# Designing a minibinder against a death-on-curing family toxin

The target is a type II toxin-antitoxin system death-on-curing family toxin from the Terrabacteria group.

Target sequence: MIYLSKDQILLLHDKLIERYGGSYGVRDDGLLDSAVNAPFQSFDGNDFFPTVTDKAVRLCIGLVRNHPFIDGNKRIGALALLTTLDLNKYHFRISNAELSSVILDLAAGKINDEYLLQWVMDRID

Starting binder sequence: MDNEFPKFLIKIAVISSPKARKEFEKYKKEYPGLSDDEIVLIILEKNADKYKKIDEYLESLGN

Predicted complex (target, then binder):
Amino acid sequence: MIYLSKDQILLLHDKLIERYGGSYGVRDDGLLDSAVNAPFQSFDGNDFFPTVTDKAVRLCIGLVRNHPFIDGNKRIGALALLTTLDLNKYHFRISNAELSSVILDLAAGKINDEYLLQWVMDRID
Amino acid sequence: MDNEFPKFLIKIAVISSPKARKEFEKYKKEYPGLSDDEIVLIILEKNADKYKKIDEYLESLGN
């Protein structure tokens, strides 16, 4: 099981801003910590997000919705999802329009957490 | 487009994934005269469609 660290997310975000534009920087470090740590939360010995897919989706949701960076929160959320799945040998079958649409809907509050999880699970080989 | 972003993604994978590291080491043995950066470019070219799709996804999202 391979997961992105906070430092790797920061490096990836810097590269996203360099490539696609926007302002560098963390807007709220506490919200970034919350997004990065949320996938690993447990209670009474039970993980809230037990599988790689559960964790990758939770990380994406946290980065998009907590808005921890000044810019590029949708991009880093999408990249974190894609990279986590790829590092763990999942093949994700999607079109460009599909991914952009679902991430924009997440950011707009049009879909909930369970919808995104099922959407991702339906598209993994 | 320049190759720096997808090369960076590949470098993250090589550091983080035993499978990606084994593939990288396989190419190093096959092409002992090539630099690490040149090996990463080979991996990028063999996976060009994947990395092109990632770039298109990210471009379309905005800030």

Every structure and binding effect described here is a computed prediction, and none has been measured.

## 1. K19E and Y57K

What happens if the binder takes K19E in helix 2 and Y57K in helix 3?

Prediction: The variant scores level with the start, which remains the running best. Binder E19 adds a salt bridge to target K89. K57 keeps most of the tyrosine's contacts but loses target S95, and packing elsewhere on target Y20, L79 and L87 disappears. Gains and losses may cancel.

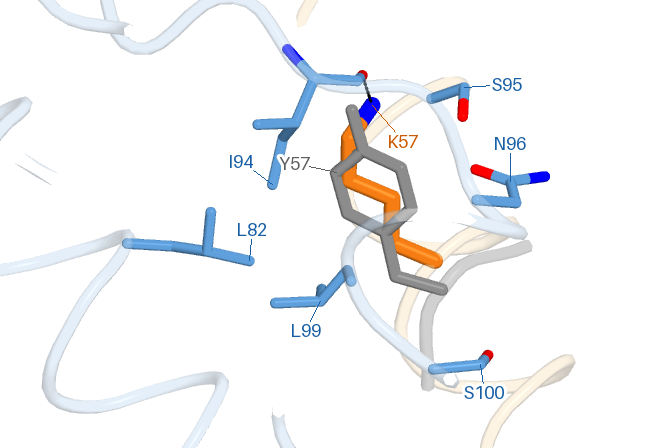
Y57K, with the old side chain gray, the new one orange and target residues, including L82, I94 and L99, blue. Dashes in these pictures mark polar contacts in a single prediction; the text follows the consensus of the predictions, so the two can differ.

## 2. Y57Q

How does the same position respond to glutamine, with Y57Q alone?

Prediction: The variant scores above the start and becomes the running best. Binder Q57 still lies against target I94, N96 and L99, but gives up L82, S95 and the hydrogen bond to the I94 backbone. The aromatic ring appears dispensable, though these lost contacts do not explain the improvement.

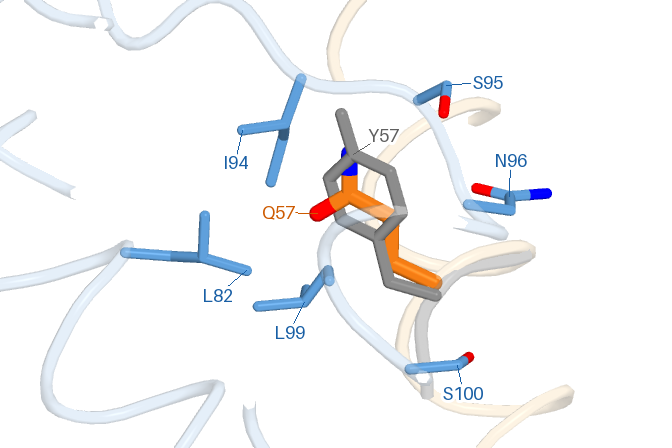
Y57Q among target L82, I94, S95, N96 and L99.

## 3. D2A

Does removing a charge near the binder's N-terminus, with D2A, matter?

Prediction: The swap is predicted to be harmless, but it is not kept. Neither aspartate nor alanine at this loop position makes lasting contact with the target, which probably explains the indifference.

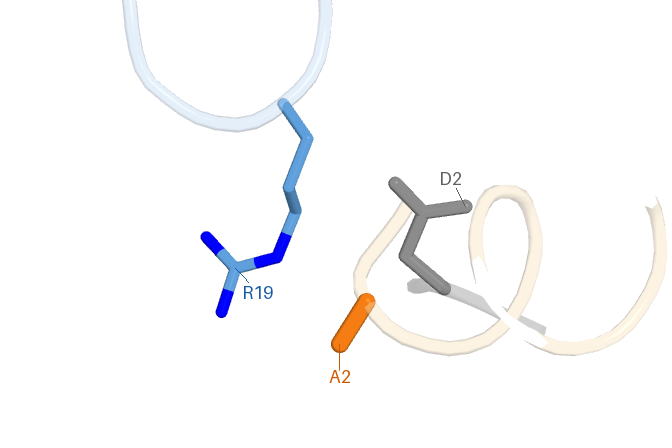
D2A, shown with target R19.

## 4. L9N and S60A

What follows from pairing L9N in helix 1 with S60A in helix 3?

Prediction: The variant scores far below the running best. Binder L9 had rested against target L79, and binder S60 had hydrogen-bonded to target S100. Now the binder cannot be placed reliably. Putting a polar amide at a hydrophobic contact is a plausible cause, but neither swap is tested alone.

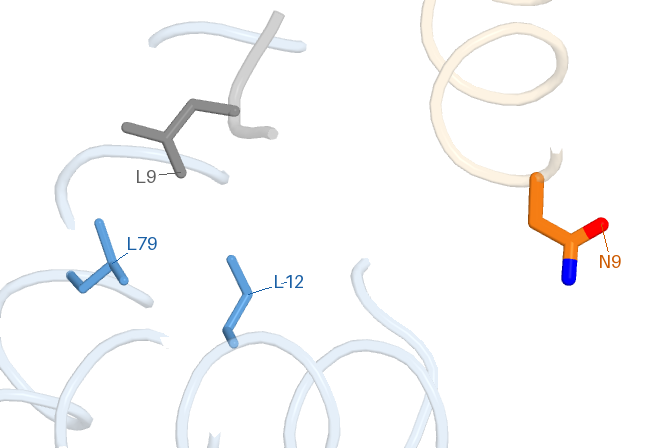
L9N near target L12 and L79, with the variant laid onto the earlier design's pose.

## 5. L58E and L61Y

Suppose two leucines in helix 3 change together, through L58E and L61Y. What would you expect?

Prediction: The pair is predicted to be very harmful, and no trustworthy bound arrangement emerges. Binder L58 had contacted target Y20, R75 and L79, while binder L61 met target K74, R75, S100 and I103. Burying a charge or crowding in a ring could each disrupt this packing.

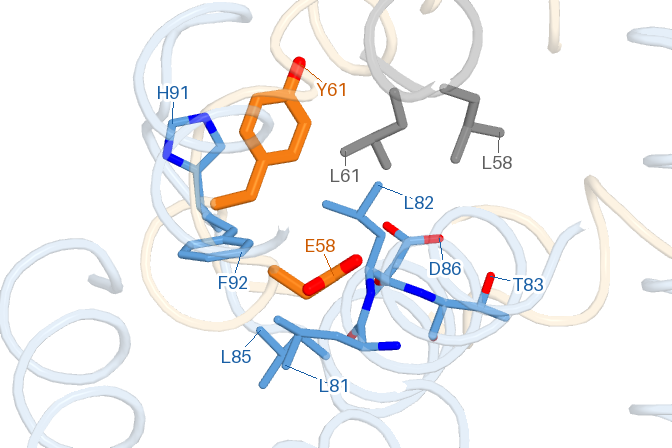
L58E and L61Y overlaid on the earlier design's pose, with target residues including L82, T83, D86 and F92.

## 6. F8I and G62K

How does the binder fare with F8I in helix 1 and G62K in its C-terminal loop?

Prediction: Predicted binding is weaker, and both swaps are dropped. Binder I8 meets target L11, L12 and K15, as the phenylalanine did. K62 loses the glycine's backbone hydrogen bond to target R75. Helix 1 gains packing on target Q8 and L12, but binder F5 loses target K15, and binder S16 loses target Q8 and L87. Either swap could be responsible.

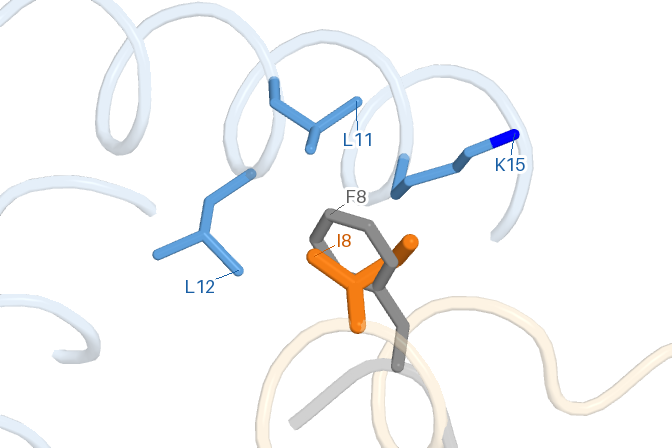
F8I beside target L11, L12 and K15.

## 7. S16N and D55E

What do two slightly longer polar side chains do, with S16N in helix 1 and D55E in helix 3?

Prediction: The pair is predicted to be helpful, and both swaps join Y57Q in the running best. Binder N16 keeps the hydrogen bond to target Q8 and the contact with L87, and also reaches I2. Binder E55 retains the salt bridge to target R19 and the hydrogen bond to Y20, trading packing on that ring for a backbone hydrogen bond. Extra reach may help, but the credit cannot be divided.

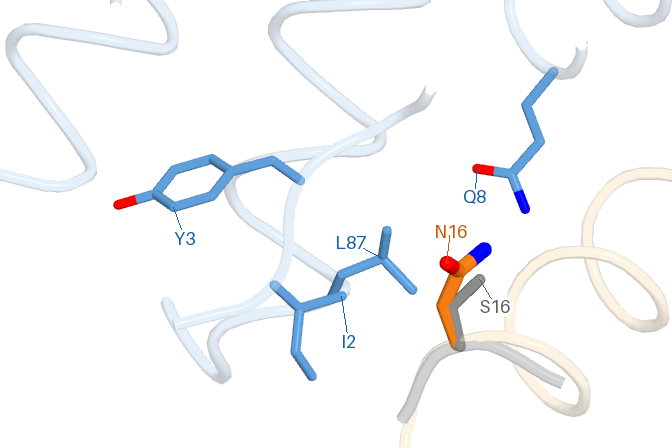
S16N with target I2, Y3, Q8 and L87.

## 8. I12V

Does trimming a single carbon from helix 1, with I12V, make a difference?

Prediction: This variant scores below the running best. Binder I12 only grazes target L4, Q8 and L12, and valine no longer reaches Q8. The likely reading is that a loosely filled, largely hydrophobic space becomes emptier still.

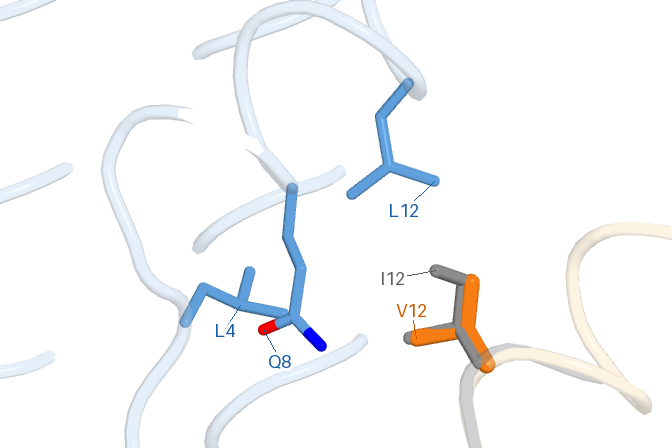
I12V facing target L4, Q8 and L12.

## 9. I12P

And what about proline at that position, I12P?

Prediction: Predicted binding is far weaker. The light contacts with target L4, Q8 and L12 give way to an uncertain placement of the whole binder. Proline lacks the backbone NH that a helix uses for hydrogen bonding, so it probably distorts helix 1.

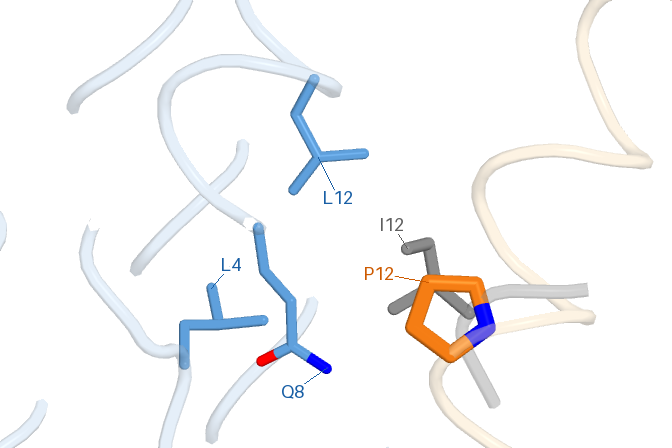
I12P superimposed on the earlier design's pose, beside target L4, Q8 and L12.

## 10. I54M

What if I54M exchanges a branched side chain in helix 3 for a flexible one?

Prediction: The variant scores about the same as the running best and is not adopted. Both residues sit against target L82, suggesting that either hydrophobic shape can serve this contact.

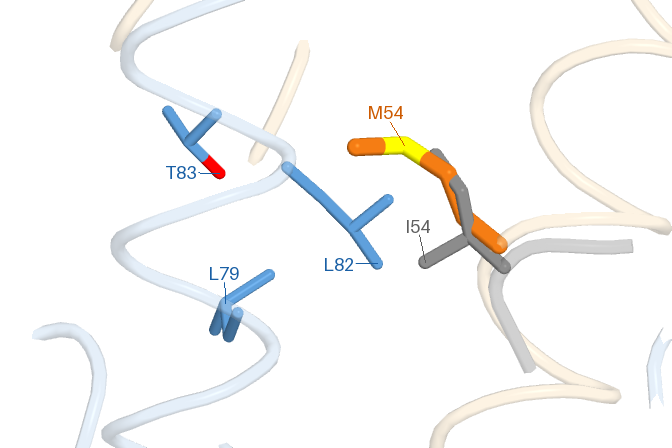
I54M near target L79, L82 and T83.

## 11. E55Y

How does helix 3 take an aromatic ring in place of an acid, with E55Y?

Prediction: The swap is predicted to be very harmful. Binder Y55 keeps the backbone hydrogen bond to target Y20, but merely leans on R19 where glutamate formed a salt bridge. Packing on target L79, L82 and L87 is lost elsewhere. Aspartate and glutamate both pair with the arginine, so negative charge seems to be what matters here.

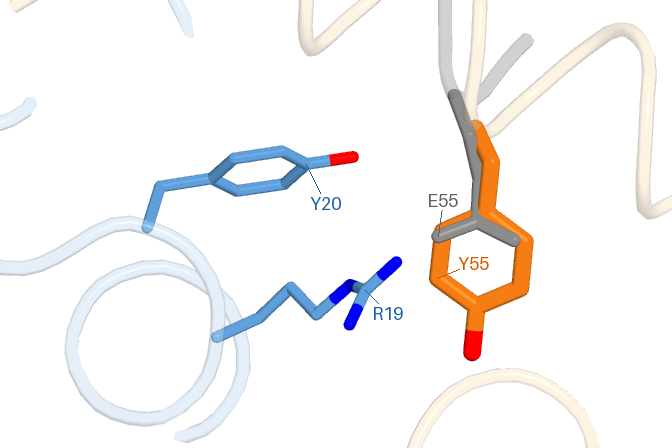
E55Y beside target R19 and Y20.

## 12. S17K

What does S17K, a positive charge in the loop after helix 1, bring?

Prediction: It scores far below the running best. Binder S17 only brushed target I2 and L87, whereas lysine packs against L87 and gives target D86 both a salt bridge and a hydrogen bond to its backbone. Binder S60 loses its hydrogen bond to target S100, but the contacts hardly explain so large a drop. A new salt bridge does not guarantee a better design.

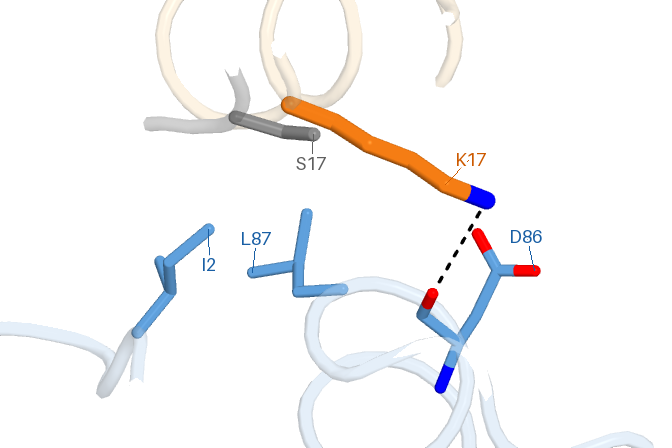
S17K with target I2, D86 and L87.

## 13. F8M

What changes when F8M replaces a ring in helix 1 with a flexible chain?

Prediction: Predicted binding is essentially unchanged, so F8 stays. Methionine holds target L11 and K15 but releases L12, which binder L9 and I12 pick up. In helix 3, binder K53 gains a hydrogen bond to the target I94 backbone, while binder I54 and Q57 lose contacts. Neighbouring residues seem able to compensate for the missing ring.

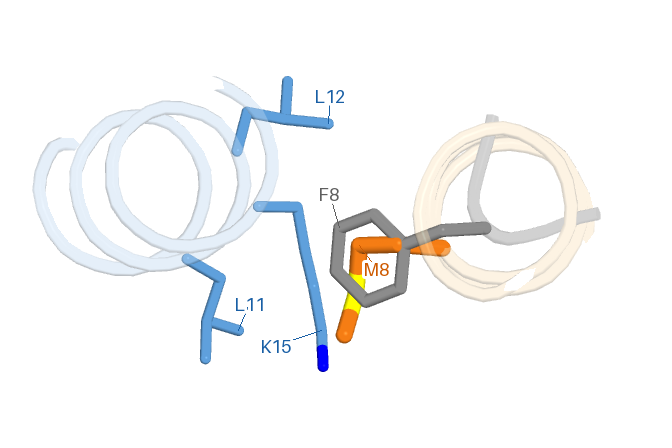
F8M alongside target L11, L12 and K15.

## 14. S17K and N63L

How does S17K behave when joined by N63L at the binder's C-terminus?

Prediction: Predicted binding is much weaker. Binder K17 again meets target L87 and the D86 backbone, now without the salt bridge. L63 loses the asparagine's hydrogen bond to target R75 and only skims the surrounding surface. S17K alone produces a large drop, so the effect of N63L remains unclear.

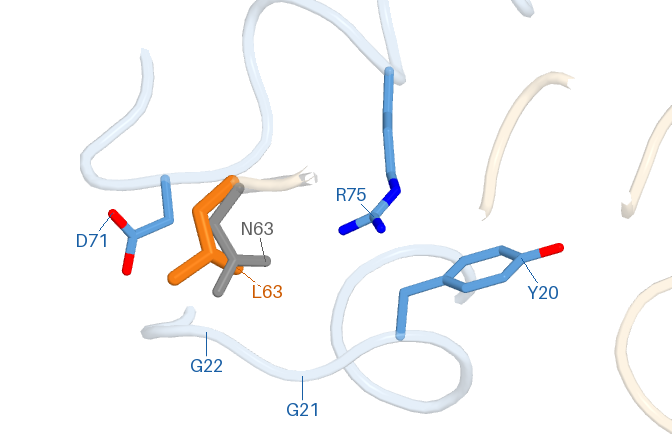
N63L near target G21, G22, D71 and R75.

## 15. G62Q

What happens when G62Q gives the terminal loop's glycine a side chain?

Prediction: The swap is predicted to be harmless, and the running best stands. The backbone hydrogen bond to target R75 goes, leaving glancing contact with K74 and R75. That bond looks expendable, so its loss alone probably does not explain variant 6.

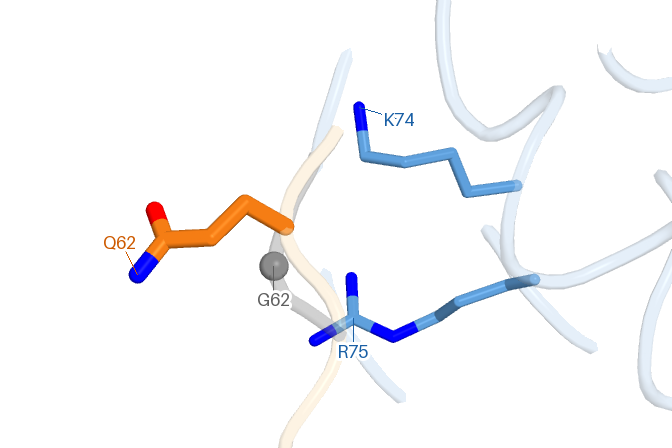
G62Q next to target K74 and R75.

## 16. I12F and L61I

Where do I12F in helix 1 and L61I in helix 3 leave the design?

Prediction: The variant scores above the running best and replaces it. Where binder I12 made only light contact, F12 nestles against target L4, Q8, L11, L12 and T83. Binder I61 keeps target K74, R75, S100 and I103 but loses L104. Among other shifts, binder K53 gains target I94 and a salt bridge to E98, while binder F5 loses target L79 and binder N16 loses target I2. Better filling at position 12 would fit the valine result, although neither swap is isolated.

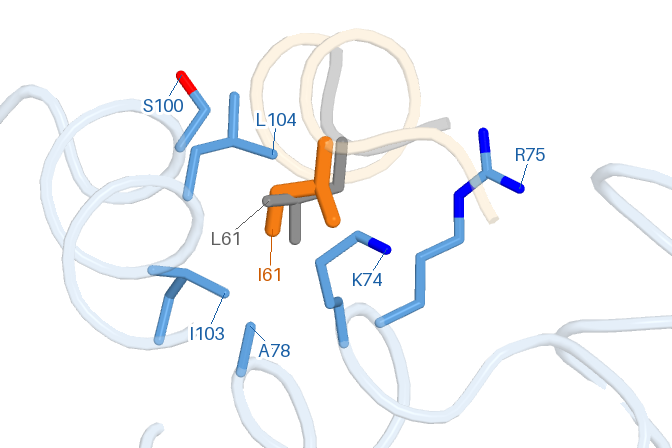
L61I among target K74, R75, S100, I103 and L104.

## 17. K50N and I61D

What comes of shifting the charge of helix 3 with K50N and I61D?

Prediction: Together they are predicted to be very harmful. Binder N50 loses the salt bridge to target D86. Binder D61 hydrogen-bonds to target S100 but abandons K74, R75 and I103, and binder L9 and K53 also lose contacts. Despite their charges, target K74 and R75 may favor a partner that packs along their carbon chains, though the lost D86 bridge could matter too.

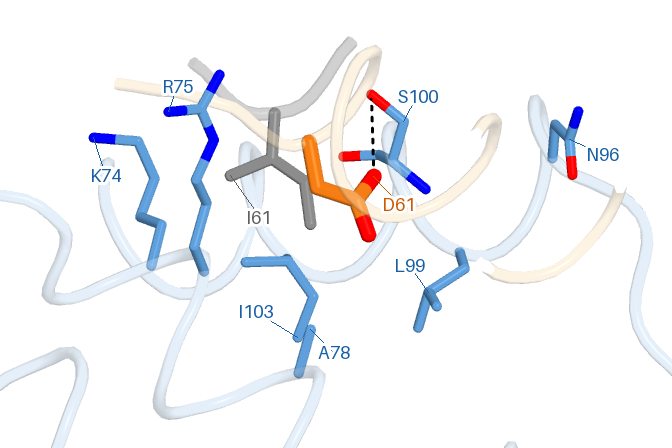
I61D with target K74, R75, S100 and I103.

## 18. K53E and S60N

How does helix 3 respond to a charge reversal, K53E, together with S60N?

Prediction: The variant scores on a par with the running best, and neither swap is kept. Binder E53 loses the salt bridge to target E98 but holds I94 and adds S95. Binder Q57 trades target E98 for I94, while position 60 stays at the fringe of target S100 and L104. This edge of the interface appears adaptable.

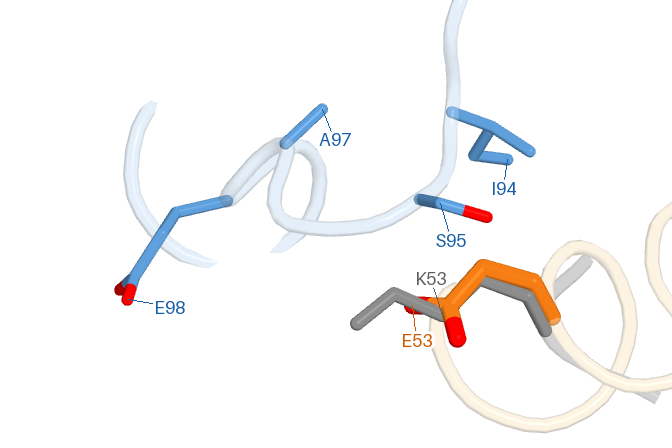
K53E beside target I94, S95, A97 and E98.

## 19. F12Q and I61T

What if F12Q and I61T put polar side chains into helices 1 and 3?

Prediction: Predicted binding is far weaker. Binder Q12 retains only a faint contact with target L11, and binder T61 loses target I103. Some packing appears elsewhere, but binder S17 and K53 lose their target contacts. Reduced hydrophobic packing is the likely cost, with each swap's share unknown.

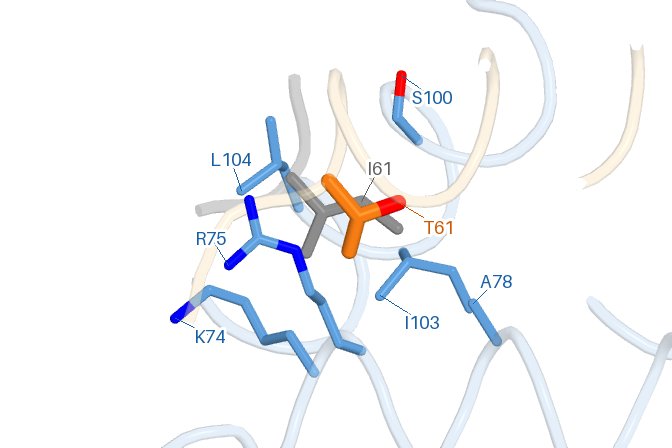
I61T near target K74, R75, S100 and I103.

## The best design

Variant 16 is the overall best. It carries I12F, S16N, D55E, Y57Q and L61I, and scores far above the start, with a confidently predicted interface.

Final binder sequence: MDNEFPKFLIKFAVINSPKARKEFEKYKKEYPGLSDDEIVLIILEKNADKYKKIEEQLESIGN

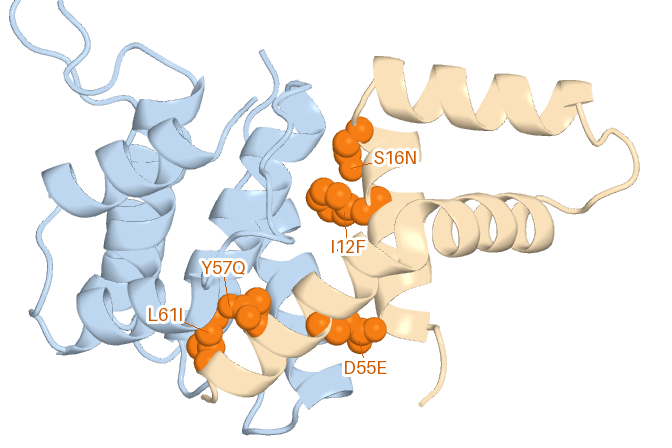
The final complex, with the target pale blue, the binder pale orange and side chains that differ from the start as orange spheres.

## What this target wants from a binder

The predictions favor two helices with hydrophobic faces. On binder helix 1, F5, F8, L9 and F12 cover a surface that includes target L4, L11, L12, L16 and L79. Position 12 seems to want a large nonpolar side chain, and position 8 accepts methionine. On binder helix 3, L58 and I61 lie against target Y20, K74, R75, L79 and I103, while isoleucine or methionine at 54 serves target L82.

Around this core, the predictions favor an acid at binder position 55 for target R19. The best design also has binder N16 hydrogen-bonding to target Q8, binder Q57 hydrogen-bonding along target E98 to S100, and binder K50 pairing with target D86. Binder positions 2, 53, 60 and 62 appear to allow some variation.

The single swaps argue against valine or proline at binder position 12, lysine at 17 and tyrosine at 55. The paired swaps suggest, less certainly, avoiding polar or charged side chains at 9, 12, 58 and 61.